# Substitutions in a minibinder against a winged helix-turn-helix regulator

The surface that the binder covers is made of helices, with nonpolar side chains lying among acidic and basic ones. It belongs to a winged helix-turn-helix transcriptional regulator from Chloroflexota, and the sequence here may be one domain of that protein. The binder is a helical miniprotein of 83 residues. Nothing is measured: all structures and effects on binding are computed.

Target sequence: MKEREYLLLEAIADDEMATQAGLASNLDIAVGSVNWYIKRLIGRGYLKATRMDRTRLRYNLTAEGMRALTQRATQYMKDSLSVYKQLRQDAVALLKEVEAKGITQVYLRDQDEAMDIMRLSCIESGITIEDKPSQWVIKHNGLSYRLSEHSPVKEKA

Starting binder sequence: EDEDEDEDDEEFVREIGSFIFQAAMKPDDRKKHRKELEKLLKKHGVTDPKEILEEFDAIMDEMSKDVKRIERRARRKAAKAAQ

Modelled complex:
């Protein structure tokens, strides 16, 4: 199933009374595209159209459509587990370098999931987390943890 | 290539991922977090959350394993140091 189709399923699950124009506006795509996706999802058995009156249709997820959303949600939960495991390994690896340098106290600069995992790993290894910036700072740049030394007062510029 | 590489940053799936991660870091509150997940799923129109909650439980068992072990070890170290 294409990403646009998942977005449309999710929008319909959120508001089953949505019109095609409302869905198009919500998803920032042309109304004709919404109509194409709806017809495709009905043909695949993910949506059901029910006539409300002579001029209006209501769209509802079928059991298969609900299963498709459920499977996507569970995949994101599994991806979160994979991210957790990778960050844990990376944090342990950095803290071995910290220990090898004889460092016993660090400051964790950021307040995000990566730093939550580093905090956990510091507790595991017995490294103290300081509440103010100090000589040794750990941060995560989206790819890796990094250890930085807070520079002493520079001599001359 | 005609490959669509747009990552889908759907609010629903992003909320689920972030919630799972945060819940794993606080394993003592698992019952509370499970109820919060039920509420989030209902908000987004999931009327039969059974399968998702079973997957939640399985993932919590995996993600919180290290957290529980580390907290138990830290408690032992603190008790030993306080002697």
């Amino acid at each position: 199933m294409k990403e646009r189709e998942y977005l449309l399923l999710e929008a319909i699950a959120d508001d089953e009374m949505a019109t095609q124009a409302g869905l198009a506006s919500n998803l920032d795509i042309a109304v004709g595209s919404v109509n194409w996706y709806i017809k495709r999802l009905i043909g695949r058995g993910y949506l059901k159209a029910t006539r409300m009156d002579r001029t209006r249709l209501r769209y509802n997820l079928t059991a298969e459509g609900m299963r498709a959303l459920t499977q996507r949600a569970t995949q994101y939960m599994k991806d979160s587990l994979s991210v957790y495991k990778q960050l844990r390994q990376d944090a342990v690896a950095l803290l071995k370098e910290v220990e090898a340098k004889g460092i016993t106290q660090v400051y964790l600069r950021d307040q995000d999931e990566a730093m939550d995992i580093m905090r956990l790993s510091c507790i595991e290894s017995g490294i103290t987390i300081e509440d103010k910036p100090s000589q040794w700072v750990i941060k995560h740049n989206g790819l890796s943890y990094r250890l930085s030394e807070h520079s002493p007062v520079k001599e001359k510029a | 290539e005609d490959e669509d590489e747009d990552e889908d940053d759907e609010e629903f799936v992003r909320e689920i991922g972030s919630f799972i991660f945060q819940a794993a870091m606080k394993p003592d509150d698992r019952k509370k977090h499970r109820k919060e997940l039920e509420k989030l799923l209902k908000k987004h129109g999931v009327t039969d959350p059974k399968e998702i909650l079973e997957e939640f439980d399985a993932i919590m068992d995996e993600m919180s394993k290290d957290v529980k072990r580390i907290e138990r070890r830290a408690r032992r170290k603190a008790a030993k140091a306080a002697q």

Each trial makes substitutions in the parent, the best binder so far, and is compared with it.

## Trial 1: Q22R

The predicted effect of Q22R is favorable for binding. Neither glutamine nor arginine at this helix 1 position holds a steady contact with the target. Elsewhere, binder F12, I16 and V46 gain packing against target R72, Y76 and L69, respectively. The benefit may be indirect, though the contacts do not show how it arises. Q22R is carried forward.

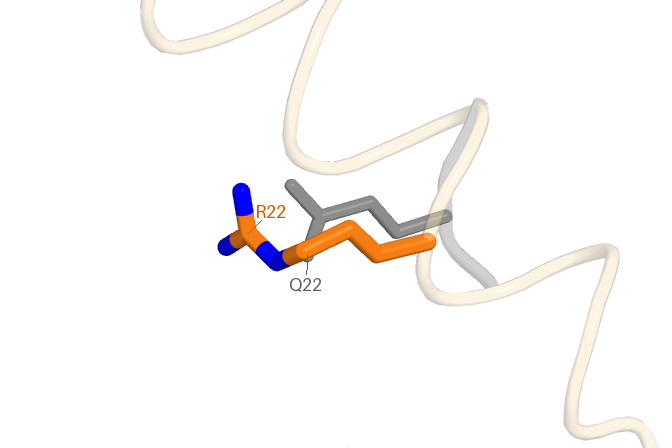
Q22R, with no target residue near enough to draw; close-ups show the old side chain in gray, the new one in orange and any target residues in blue. These views use one predicted model apiece and draw its polar contacts as dashes; some don't hold up in repeat predictions, and the text doesn't count them.

## Trial 2: M63G

The modelled interface after M63G is far less stable. In the parent, M63 on helix 3 lies against target L81 and Y84, while the variant has no reliable placement. Glycine removes the nonpolar side chain and also tends to loosen a helix, and either could account for the loss. M63 stays.

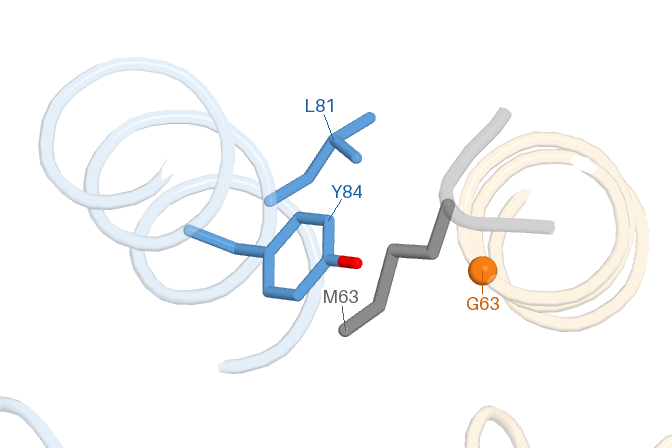
M63G beside target L81 and Y84.

## Trial 3: E62N

The complex with the E62N variant is predicted to be much weaker than the parent's. Binder E62, on helix 3, rests on target L81 and forms a salt bridge with target K85. With asparagine, the binding mode becomes uncertain. A shorter, neutral side chain cannot make that ion pair, which is a likely reason. E62N is dropped.

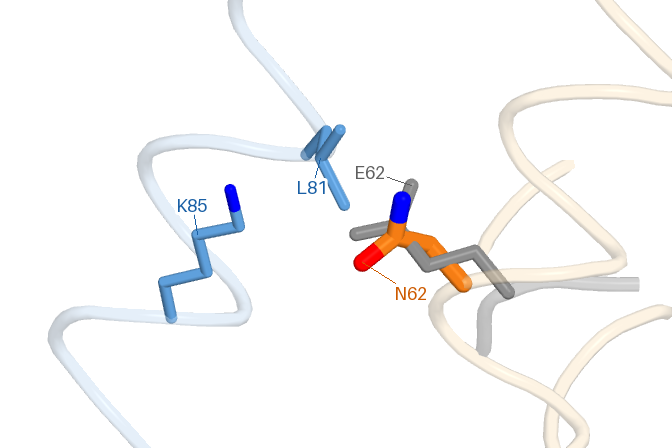
E62N with target L81 and K85.

## Trial 4: M25L

The M25L variant is expected to bind far less tightly than the parent. Binder M25, on helix 1, only grazes target D116, I117 and L120, yet leucine leaves no dependable bound structure. Such light contacts do not explain so large a loss, although a branched side chain may fit poorly where flexible methionine can adapt. The parent is unchanged.

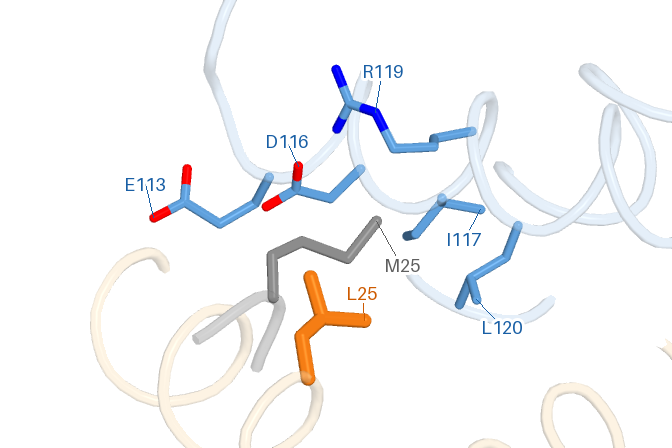
M25L near target E113, D116, I117, R119 and L120.

## Trial 5: E1Q/I20K

E1Q/I20K gives a large loss in predicted affinity. In the parent, E1 in the N-terminal loop hydrogen bonds to target S33, and I20 on helix 1 sits against target M77 and S80. The variant cannot be placed with confidence. Burying a lysine charge against methionine could be costly, but this trial does not separate the substitutions. Neither is kept.

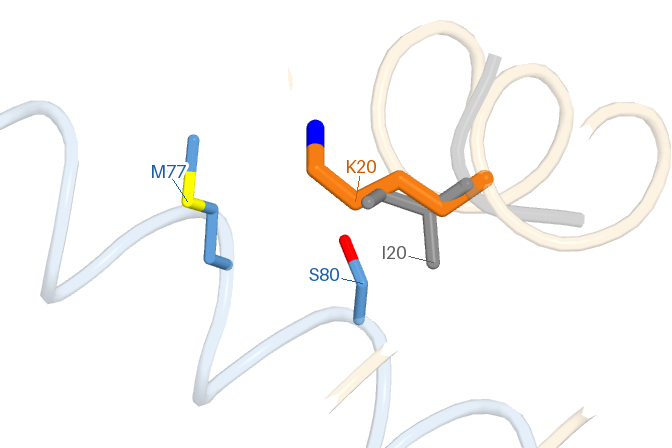
I20K with target M77 and S80.

## Trial 6: I20R

The computed interaction suffers greatly with I20R. The isoleucine that meets target M77 and S80 is gone, and no convincing complex emerges. Here a positive residue at binder position 20 does the damage alone. Together with the lysine variant, this suggests that the patch suits a compact nonpolar side chain. I20 stays.

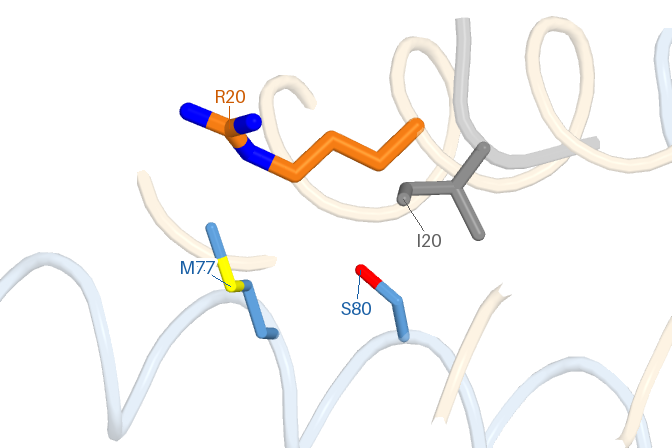
I20R with target M77 and S80.

## Trial 7: I70L

The predicted effect of I70L is strongly unfavorable. Binder I70, on helix 3, nestles against target L120, I123 and E124, whereas the leucine variant has no well-defined position on the target. These side chains match in size and differ in where they branch, so the site probably depends on shape as well as hydrophobicity. I70L is discarded.

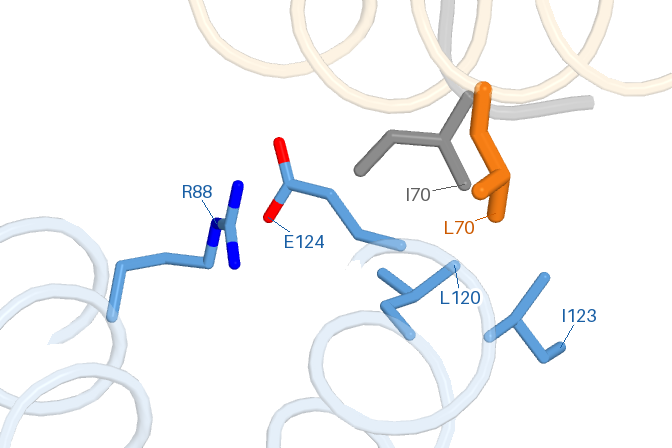
I70L among target R88, L120, I123 and E124.

## Trial 8: D9Q/A74W

The interface after D9Q/A74W is predicted to be more stable. On helix 1, binder D9 presses against target E3, bringing like charges together; glutamine removes the charge and makes no steady contact. On helix 3, binder A74 scarcely reaches target I123, while tryptophan packs against it. Binder E5 and V67 lose their respective contacts with target R4 and L120.

Less repulsion, more nonpolar coverage or both could explain the gain, and neither substitution is tested alone. Both enter the parent.

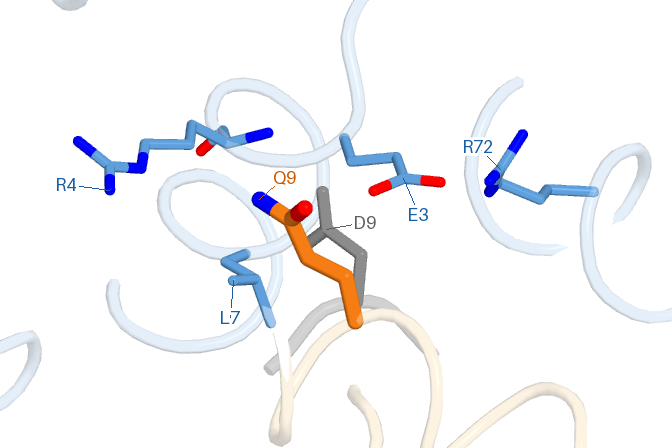
D9Q near target E3, R4, L7 and R72.

## Trial 9: I52F

The modelled complex with the I52F variant is much less tight than the parent's. Binder I52, on helix 3, fits against target T70 and M77. With phenylalanine, no trustworthy arrangement is found. The larger, rigid ring may crowd the target helix and keep neighboring side chains from seating. I52 stays.

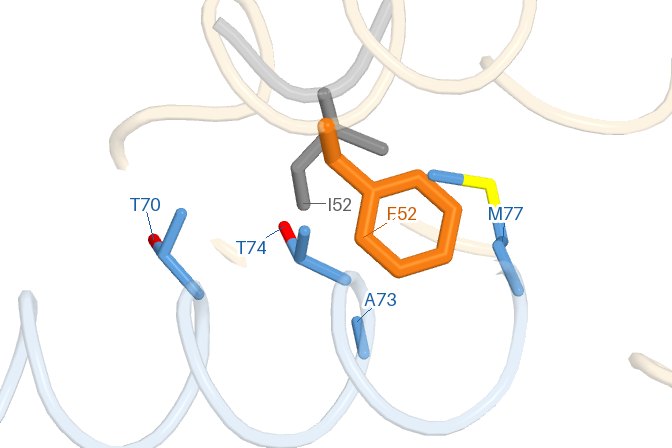
I52F, with the variant laid onto the parent's pose, beside target T70, A73, T74 and M77.

## Trial 10: D6S

The D6S variant is expected to bind about as well as the parent. Neither residue at this helix 1 position steadily engages the target, which fits the indifference to losing its charge. Binder L37 gains a contact with target M77 without evident benefit. D6S is not adopted.

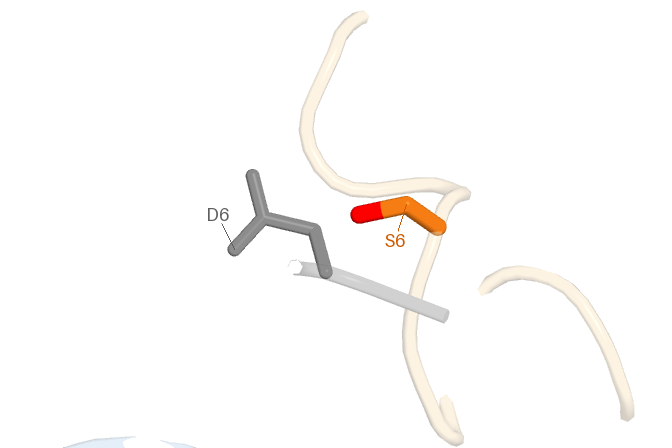
D6S, with no target residue close enough to show.

## Trial 11: M25I

M25I brings a steep fall in predicted affinity. In the current parent, M25 brushes target Y84, I117 and L120; with isoleucine, the binder's placement is unresolved. Both branched replacements fare badly, suggesting that methionine's slender, flexible chain matters, though its faint contacts do not establish why. M25 is retained.

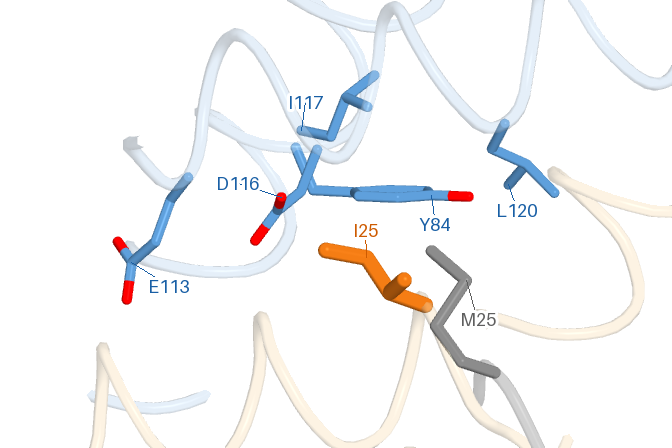
M25I near target Y84, E113, D116, I117 and L120.

## Trial 12: V13R

The computed interaction benefits greatly from V13R. Valine and arginine at this helix 1 position both lie against target Y76, and binder V67 regains its packing on target L120. Arginine can cover more of an aromatic ring and may add a cation–π interaction. That is an inference, since the unchanged partner does not by itself explain the size of the gain. V13R joins the parent.

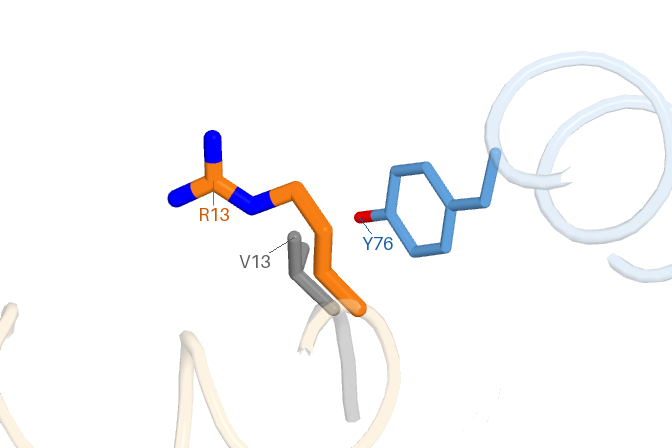
V13R beside target Y76.

## Trial 13: A82L

The predicted effect of A82L is roughly neutral. This position at the end of binder helix 3 has no lasting target contact before or after, so the added nonpolar surface apparently finds nothing to cover. The parent keeps A82.

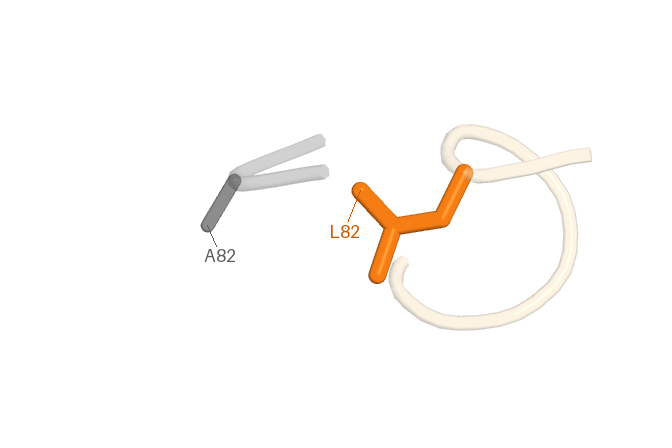
A82L, with the old binder laid onto the new pose and no target residue near enough to draw.

## Trial 14: F12L/R69K

The modelled interface after F12L/R69K is less stable. On helix 1, binder F12 covers target R72, A73 and Y76, and leucine no longer reaches A73. On helix 3, binder R69 forms a salt bridge with target E124 while lying near the like charge of target R88; lysine engages neither. Binder I16 picks up target A73, but binder S18 loses its hydrogen bond to target E113.

The reduced packing, the lost polar contacts or both may be responsible, so neither substitution can be singled out. Both are dropped.

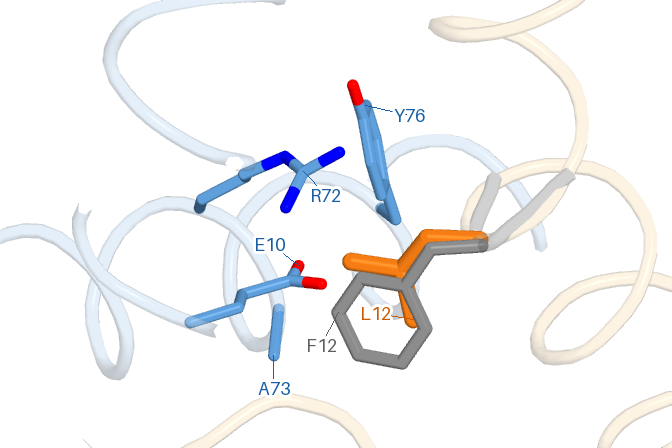
F12L with target E10, R72, A73 and Y76.

## Trial 15: F56L

The complex with the F56L variant is predicted to be about as tight as the parent's. Binder F56, on helix 3, leans on target M77, which leucine only skims. Binder I20 gains packing on target L81, and binder A24 and M25 on target Y84. Meanwhile binder F21, I59 and E62 lose it on target S80, M77 and L81, respectively. These shifts may cancel out. F56 stays.

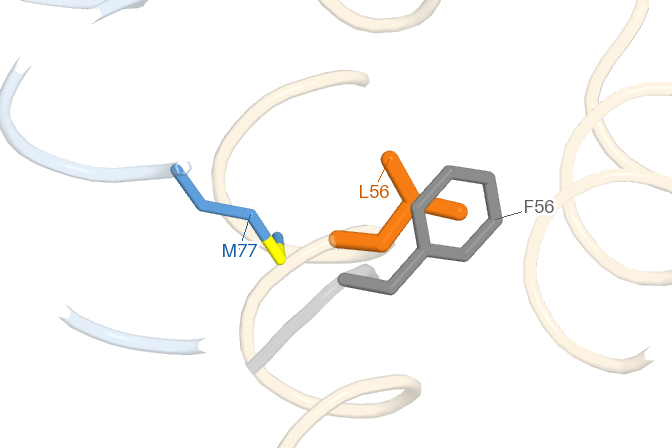
F56L beside target M77.

## Trial 16: H44R/V67M

The H44R/V67M variant is expected to bind less tightly than the parent. On helix 2, binder H44 touches and hydrogen bonds to target E10; arginine keeps the packing and forms a salt bridge instead. On helix 3, both V67 and M67 meet target L120. Binder A24 and M25 gain contacts with target Y84 and I117, while binder F21, F56 and E62 lose theirs with target S80, M77 and L81.

Either longer side chain might shift the binder, but similar contact losses accompany the neutral F56L, so the cause remains unclear. Neither substitution is kept.

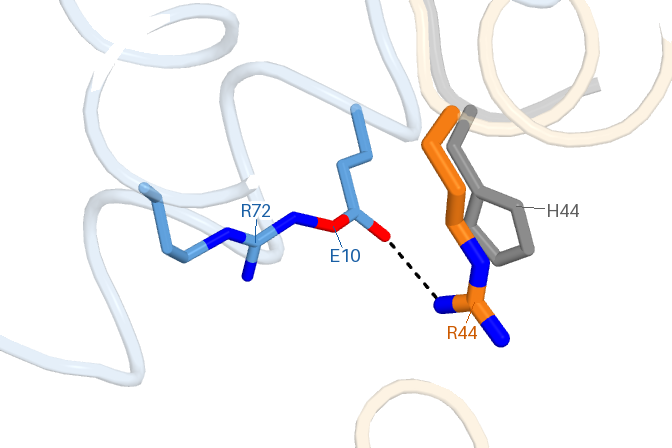
H44R near target E10 and R72.

## The final design

The best design is Q22R/D9Q/A74W/V13R. It is predicted to bind far better than the starting binder, and its interface is modelled with confidence.

Final binder sequence: EDEDEDEDQEEFRREIGSFIFRAAMKPDDRKKHRKELEKLLKKHGVTDPKEILEEFDAIMDEMSKDVKRIERRWRRKAAKAAQ

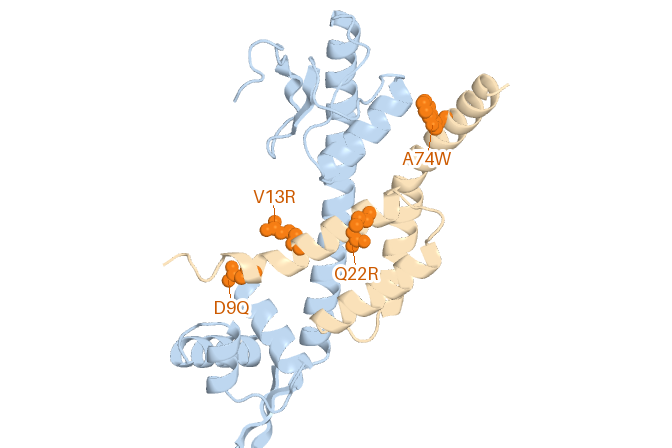
The final complex, with the target in pale blue, the binder in pale orange and the side chains that differ from the start as orange spheres.

## What this target wants from a binder

The predictions favor a closely fitted nonpolar core. Binder I16, I20, I52, F56 and I59 surround target M77, and binder M63 covers target L81 and Y84. Binder F21, never varied, reaches from target S80 and Y84 across to I117. Binder V67, I70 and W74 cover the patch around target L120 and I123, with isoleucine preferred over leucine at position 70. Against target Y76, arginine is strongly favored over valine at binder position 13, alongside aromatic F12.

Around the core, the favored design pairs binder E62, D66 and R69 with oppositely charged target K85, R88 and E124. It has neutral Q9 resting against target E3 and keeps R22, whose benefit appears indirect.

The predictions argue against positive charge at binder position 20, branched replacements for M25, phenylalanine at 52, a short neutral residue at 62 and glycine at 63. Even conservative substitutions can be very costly at this interface, and a new salt bridge does not guarantee better predicted binding.